The chemical problem at this site is to cover exposed hydrophobic side chains while accommodating the charges scattered among them. The target is a stress-response A/B barrel domain-containing protein from Clonostachys, and the site is a largely helical surface where isoleucine, leucine and valine lie beside aspartate, glutamate and lysine. All structures and outcomes here are model predictions, and experiments could show something different.

Target sequence: MAANQHVYHIILIKTKPSTTSIQIDEWAAVAKSNVGKIPGLLSSRIGTPQAPLSTARTKGYEVGVVMIFESAQALADFGKNPIHELSAKLSKEFAEDRLAFDFFDMPLSC

Starting binder: GATEKDKRDLRKKYEQTVESIRRLGRAVSELIKEVRGKDKEAEEFLRETFREVAARLLRNLAEAMEKVAAKQ

Backbone model:
Amino acid sequence: MAANQHVYHIILIKTKPSTTSIQIDEWAAVAKSNVGKIPGLLSSRIGTPQAPLSTARTKGYEVGVVMIFESAQALADFGKNPIHELSAKLSKEFAEDRLAFDFFDMPLSC
Amino acid sequence: GATEKDKRDLRKKYEQTVESIRRLGRAVSELIKEVRGKDKEAEEFLRETFREVAARLLRNLAEAMEKVAAKQ
């Protein structure tokens, strides 16, 4: 087990056609309130595409999350945390689909 | 002046804000029931998060109301 290998936790959310900007604002405010309160969470970034960034290749996924955890265990603990459960409940109301992708940084040969 | 579209957009924003706060309150209440008596820190966090997020949504609405009022 890579005990201290950082985990990159990526979430992309495809929003329902009925999604309002207020629903996204509410969810993002809840999600960002986790910063500094989640054991082993090193960094969290949340956003939506804004000009000049293109949406031509987004395939309808309009919300992005990048979180970095100190370890796989920290990520697993986060998944059970009631703080995370609130943000998950809110995103279910506007998410048509959620893509999750977790990885360790790929080592490069020297 | 404020247009009819401005007033309709403001009414829509008001309704969406109230609904969002209600849904947030229900979600927070459900989770508090799960942790009450078991995890005091989680309960306190949920209450604080509700207060902070609801206040933010209301400030955003107030700013929108002020912008429309300034056009009159």

The binder starts as the running best and engages the site with two helices. On helix 1, L24, V28 and L31 gather around target L86, while R23 and E30 form salt bridges with target E93 and K89. On helix 2, F45 meets target K37 and I83, L46 touches target L86, and V53 rests against target E26, A29 and V30.

Following T17->K and E30->Y, the target is predicted to be bound far worse than by the running best. Both lie on helix 1, where T17 only grazes target I22 and E30 pairs with target K89. Tyrosine cannot supply that charge, but the mutant has no reliable modelled placement, so the cause stays open.

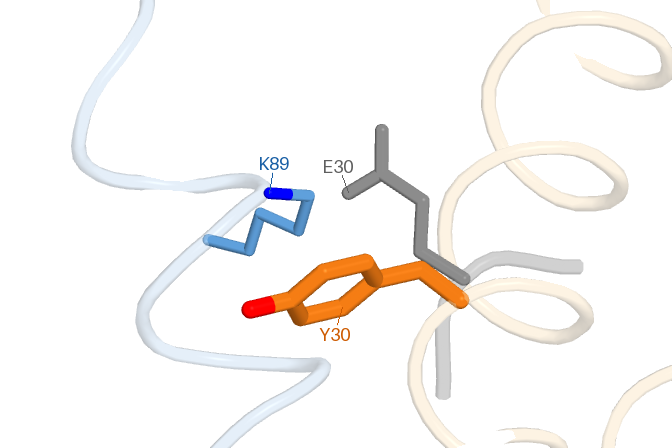
Close-up of E30->Y near target K89, with the old side chain gray, the new one orange and target residues blue. In every panel, a dashed line is a polar contact in that particular model; the discussion ignores those that don't recur across predictions.

The A27->Y, V28->A mutant is predicted to gain affinity. On helix 1, A27 hardly reaches the target, whereas Y27 lies against target K89, L90 and E93 and hydrogen bonds to E93. The ring plausibly covers nonpolar surface while its hydroxyl serves the carboxylate. A28 gives up most of valine's contact with target L86, and binder R56 and N60 gain polar links to target D25. Both mutations enter the running best.

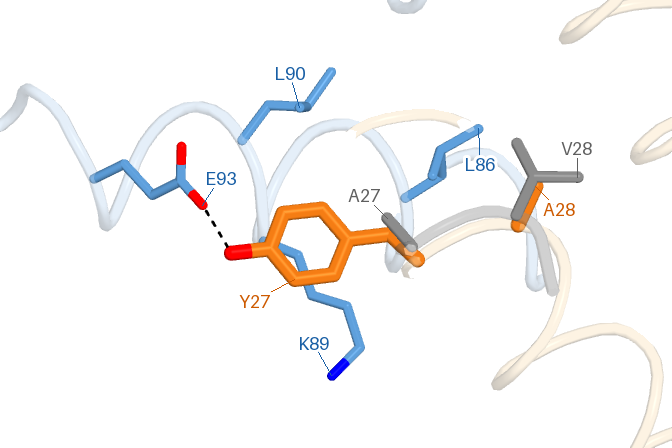
A27->Y and V28->A with target L86, K89, L90 and E93.

Combining L24->Y and A28->G in helix 1 strongly disfavors predicted binding, and no dependable complex emerges. L24 normally sits against target L86 and L90, with A28 just brushing L86. Tyrosine may crowd this leucine patch, or glycine may loosen the helix.

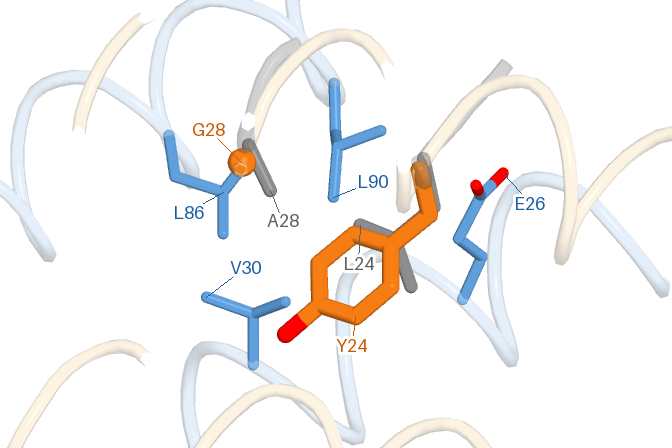
L24->Y and A28->G with target E26, V30, L86 and L90.

The computed outcome of Y27->Q with L31->K is a large loss, leaving the binder's position uncertain. The pair removes the ring over target L90 and the leucine that touches target E85, L86 and K89. Polar replacements probably cover this surface poorly, and the new lysine may also repel target K89.

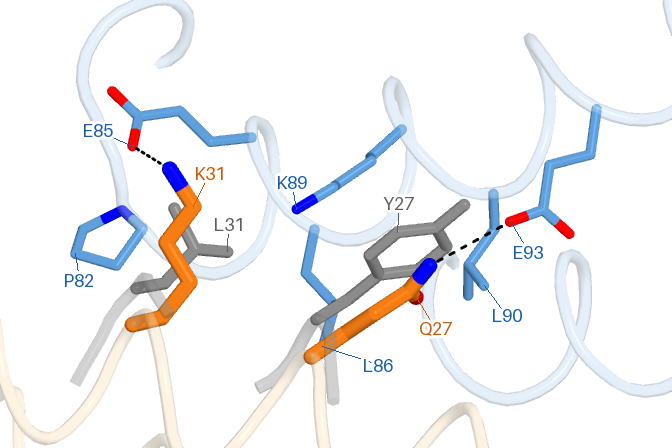
Y27->Q and L31->K with target E85, L86, K89, L90 and E93.

After A28->P and E48->I, the target is expected to be bound far worse, with no trustworthy structure to inspect. Proline is likely to distort helix 1 beside target L86, while isoleucine on helix 2 forfeits the salt bridge from E48 to target K37. Their shares cannot be separated.

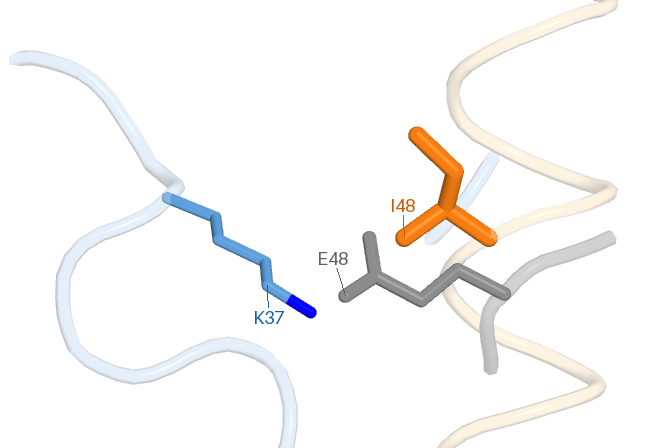
E48->I beside target K37.

The E30->L, L31->F mutant is predicted to lose affinity. F31 touches the same target residues as leucine, E85, L86 and K89, so the larger side chain finds no new partner. L30 loses glutamate's faint contact with target K89, and binder R23 no longer nestles against target E93. These small shifts do not identify a cause.

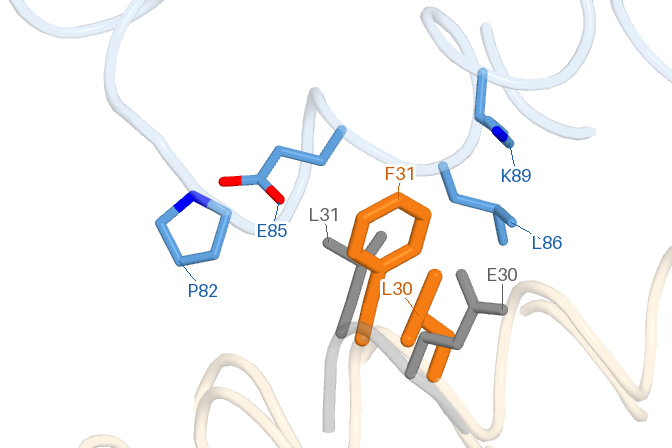
L31->F and E30->L with target P82, E85, L86 and K89.

Introducing K13->Y and E52->K favors predicted binding. On helix 1, Y13 settles against target I22, which lysine only skims, and a ring is a reasonable cover for an exposed isoleucine. On helix 2, K52 loses glutamate's light contacts with target S33 and K37. The gain comes even though binder Q16 leaves target I22 and binder E48 loses its bridge to target K37. Both mutations join the running best, with neither tested alone.

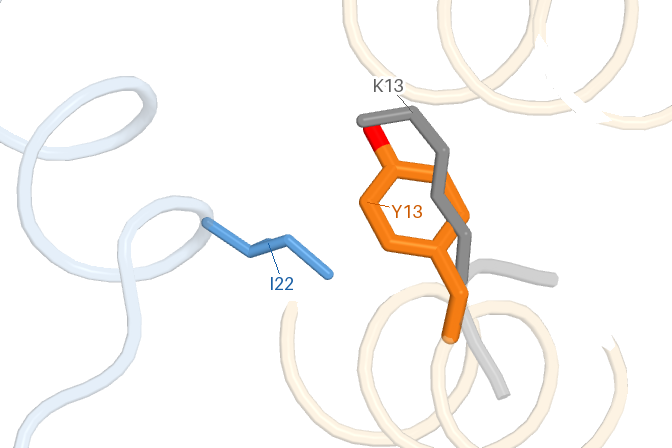
K13->Y beside target I22.

For Y27->L with A28->I, the predicted outcome is a loss. L27 still covers target K89 and L90 but gives up E93, hydrogen bond included. I28 makes firmer contact with target L86 than alanine does, which apparently cannot compensate.

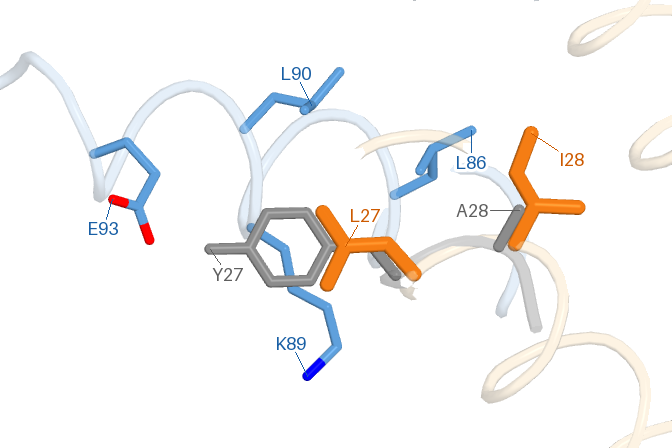
Y27->L and A28->I with target L86, K89, L90 and E93.

With A28->I and L31->F, the target is predicted to be bound worse than by the running best. I28 reaches target L86 and F31 keeps leucine's partners, but binder L24, V35 and L46 lose their contacts with target L90, P82 and L86, respectively. Binder E30 and E48 regain salt bridges, and binder T49 meets target I83. The added bulk seems to shift the helices at the expense of existing hydrophobic contacts.

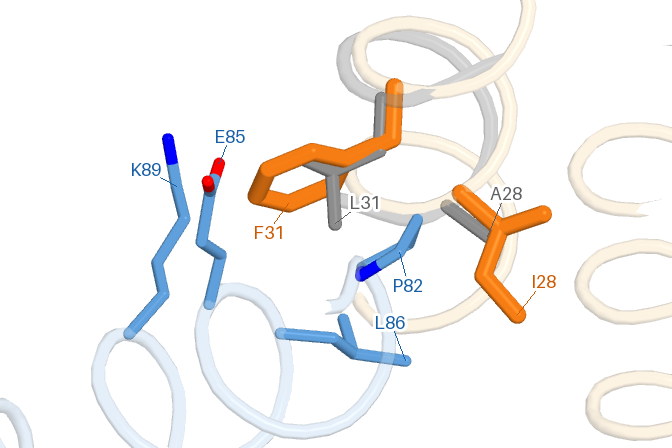
L31->F and A28->I with target P82, E85, L86 and K89.

The R23->K, Y27->G mutant is expected to lose affinity. K23 keeps the salt bridge to target E93 without arginine's snug fit, and G27 leaves target L90 and E93 out of reach. Binder E30 pairs with target K89 again, but charge pairing appears insufficient to replace the lost surface.

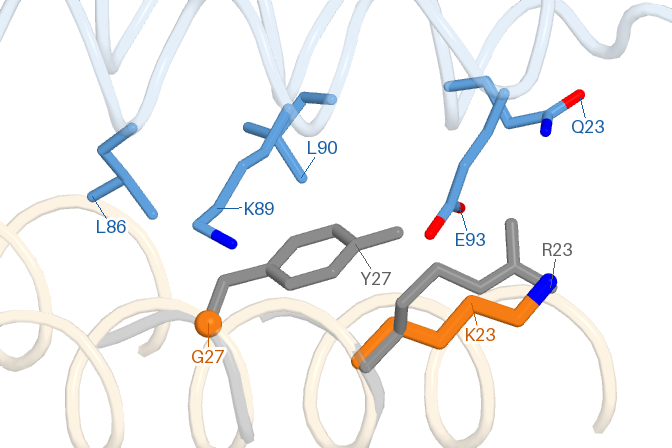
Y27->G and R23->K with target L86, K89, L90 and E93.

On its own, Y27->D disfavors predicted binding. Aspartate retains contact with target K89 but loses L90 and E93, and the returning bridge from binder E30 to target K89 does not rescue it. A short acidic side chain seems ill suited to a spot bounded by a leucine and a glutamate.

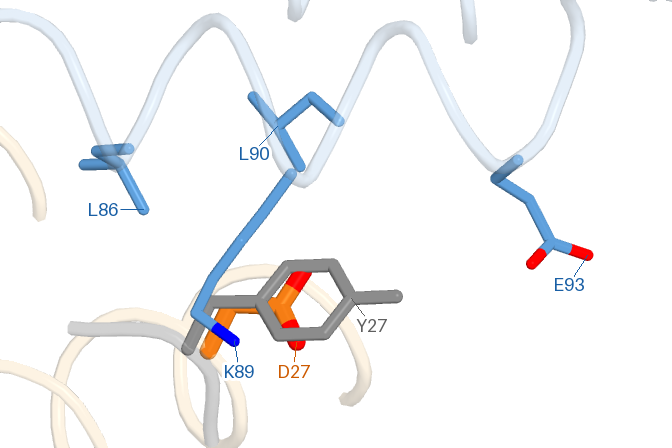
Y27->D with target L86, K89, L90 and E93.

The modelled outcome of R23->E with Y27->F is a large loss, and the binder cannot be placed with confidence. Both mutations remove a link to target E93: the salt bridge gives way to a like charge, and the ring loses its hydroxyl. Repulsion is a likely contributor, so this says little about phenylalanine alone.

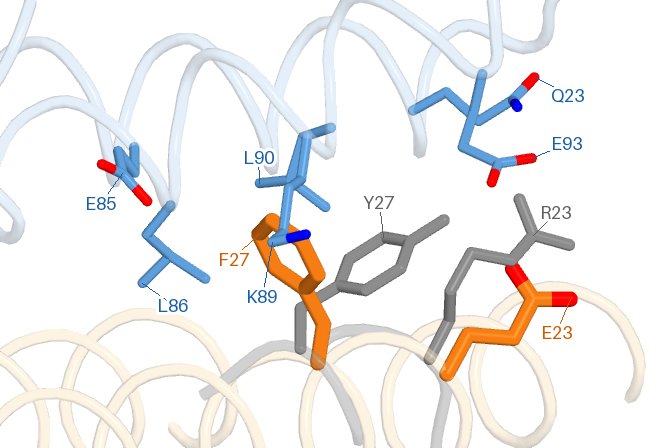
Y27->F and R23->E laid onto the earlier design's pose, with target K89, L90 and E93.

Following L57->F and N60->I on helix 2, predicted binding is weaker. F57 extends leucine's contact with target E26 to I22 and D25, but I60 loses asparagine's hydrogen bond to target D25. Binder R56 also loses its bridge to that aspartate, and binder V53 leaves target E26. Trading polar partners for hydrophobic bulk appears to suit this acidic patch poorly.

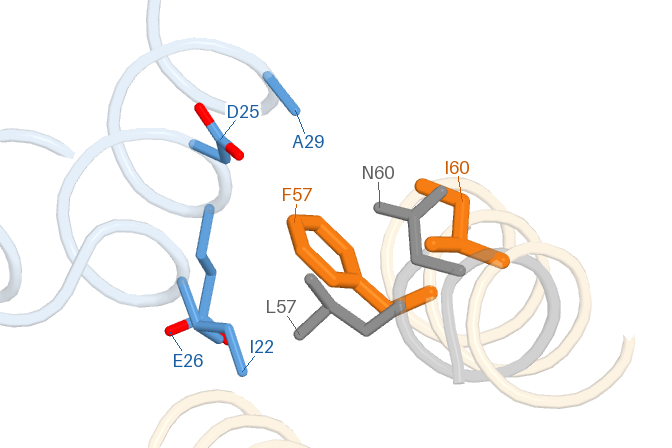
L57->F and N60->I with target I22, D25, E26 and A29.

The Y27->A mutant is predicted to lose affinity. Alanine only brushes target L86 and K89, and binder R23 fits less closely against target E93, although binder E30 bridges to target K89. This single reversal shows that the tyrosine itself contributes in the model, perhaps partly by supporting the arginine.

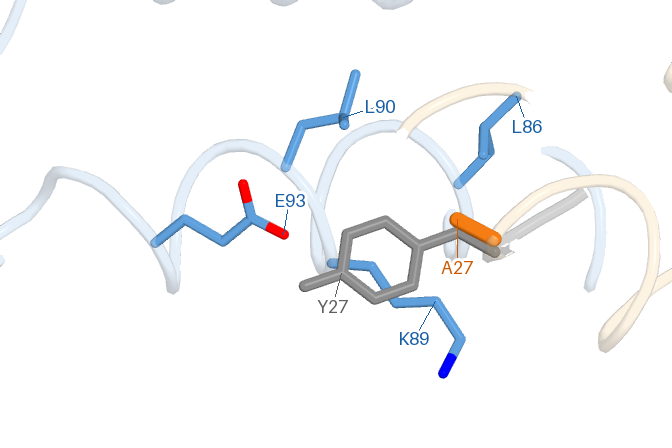
Y27->A with target L86, K89, L90 and E93.

Pairing Y27->A with A28->S disfavors computed binding. The changes seen with Y27->A alone recur, and binder F45 also loses contact with target N34. Serine, like alanine, scarcely meets target L86, so it offers nothing to replace the ring.

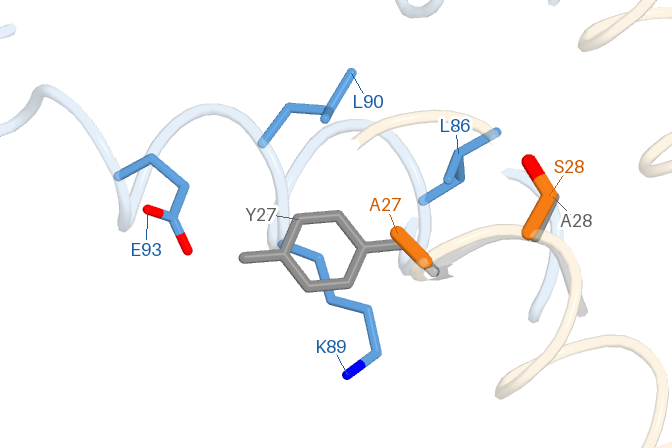
Y27->A and A28->S with target L86, K89, L90 and E93.

The predicted outcome of S20->K with Y27->D is a large loss, with no credible bound arrangement. S20, on helix 1, lies just within reach of target I22 and E26. Since Y27->D alone costs less, lysine probably adds to the damage, possibly by crowding a position that fits a small residue.

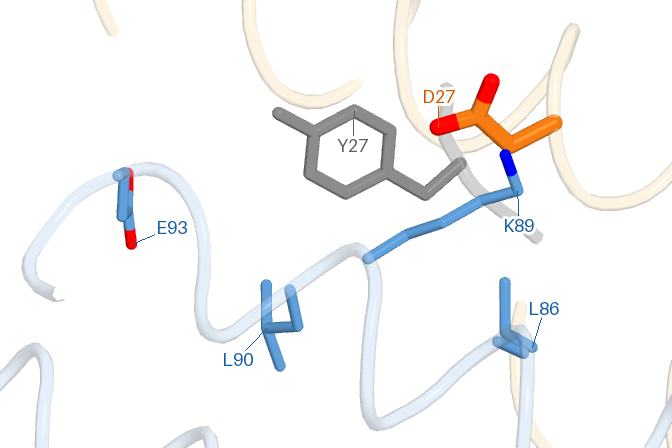
Y27->D with target L86, K89, L90 and E93.

After Y13->A and V53->A, the target is expected to be bound far worse, and the modelled complex becomes unreliable. The mutations trim away the cover for target I22 and shrink the side chain resting on target E26, A29 and V30. Lost hydrophobic contact on both helices is a plausible explanation, though either mutation could dominate.

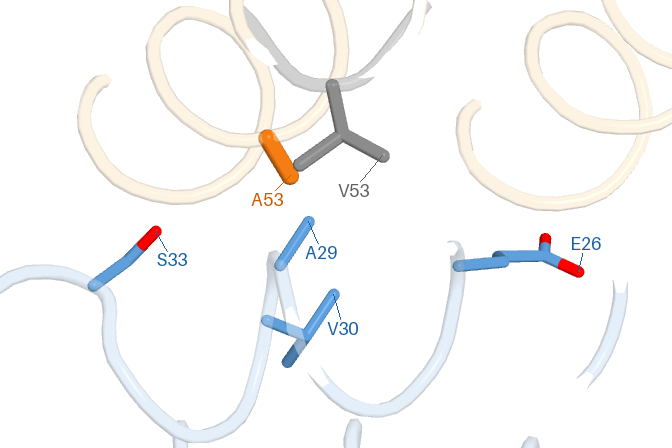
V53->A with target E26, A29, V30 and S33.

The L46->Y mutant is predicted to gain affinity. On helix 2, tyrosine keeps leucine's contact with target L86 and adds a hydrogen bond to the backbone of target P82. Binder T49 now reaches target L86, and binder E34 no longer sits close to the like charge of target E85, while binder V35 loses target P82. Adding a polar anchor while keeping hydrophobic cover probably explains the gain, and Y46 joins the running best.

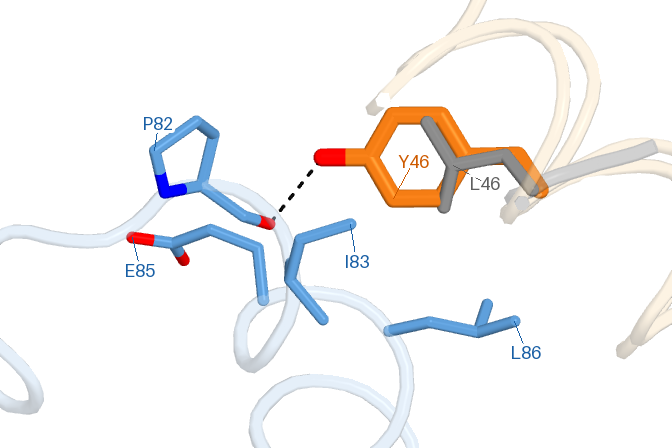
L46->Y with target P82, I83, E85 and L86.

Combining Y27->L and N60->E disfavors predicted binding. L27 again touches target K89 and L90 but misses E93. Where N60 only lightly meets target D25, glutamate brings a negative charge close to it. The lost hydrogen bond and the new repulsion may both contribute.

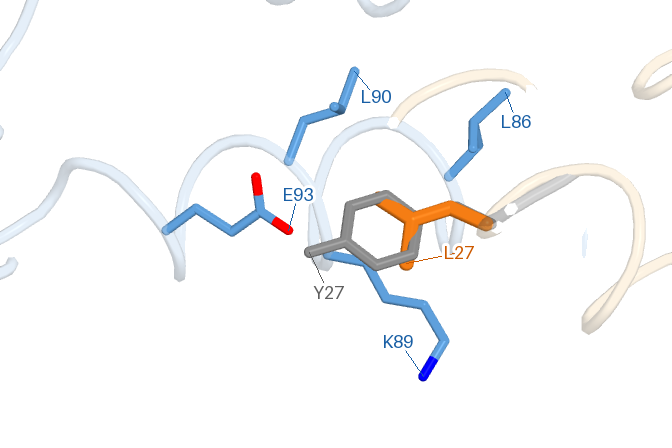
Y27->L with target L86, K89, L90 and E93.

The best design overall carries K13->Y, A27->Y, V28->A, L46->Y and E52->K. It is predicted to bind far better than the starting binder, and its interface is modelled with confidence.

Final binder: GATEKDKRDLRKYYEQTVESIRRLGRYASELIKEVRGKDKEAEEFYRETFRKVAARLLRNLAEAMEKVAAKQ

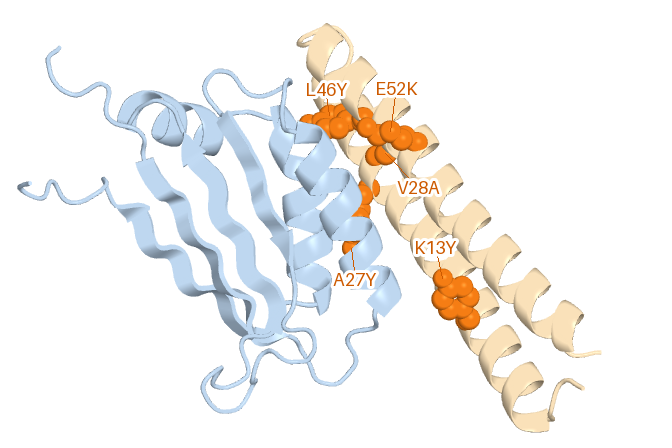
The whole final complex, with the target pale blue, the binder pale orange and side chains that differ from the start as orange spheres.

The predictions favor a binder that covers this target's hydrophobic residues and hydrogen bonds at their edges. The clearest preferences are tyrosine at binder position 27, spanning target K89, L90 and E93, and tyrosine at 46, joining target L86 to the backbone of P82. Binder L24 and L31 complete the cover around target L86, F45 lies across target S33, N34, K37 and I83, and T49 and V53 cover target V30. Evidence from paired mutations also supports a ring at binder position 13 over target I22, alanine at 28, and arginine at 23 facing target E93. Binder R56 supplies a matching charge for target D25.

The predictions argue against shrinking Y27 or swapping it for leucine, and, less directly, against acids at binder positions 23 and 60, extra bulk at 20, 24, 28, 31 and 57, and glycine or proline within helix 1. Extra salt bridges appear in several mutants predicted to bind worse, so a new charge pair should not come at the cost of a well-fitted hydrophobic contact.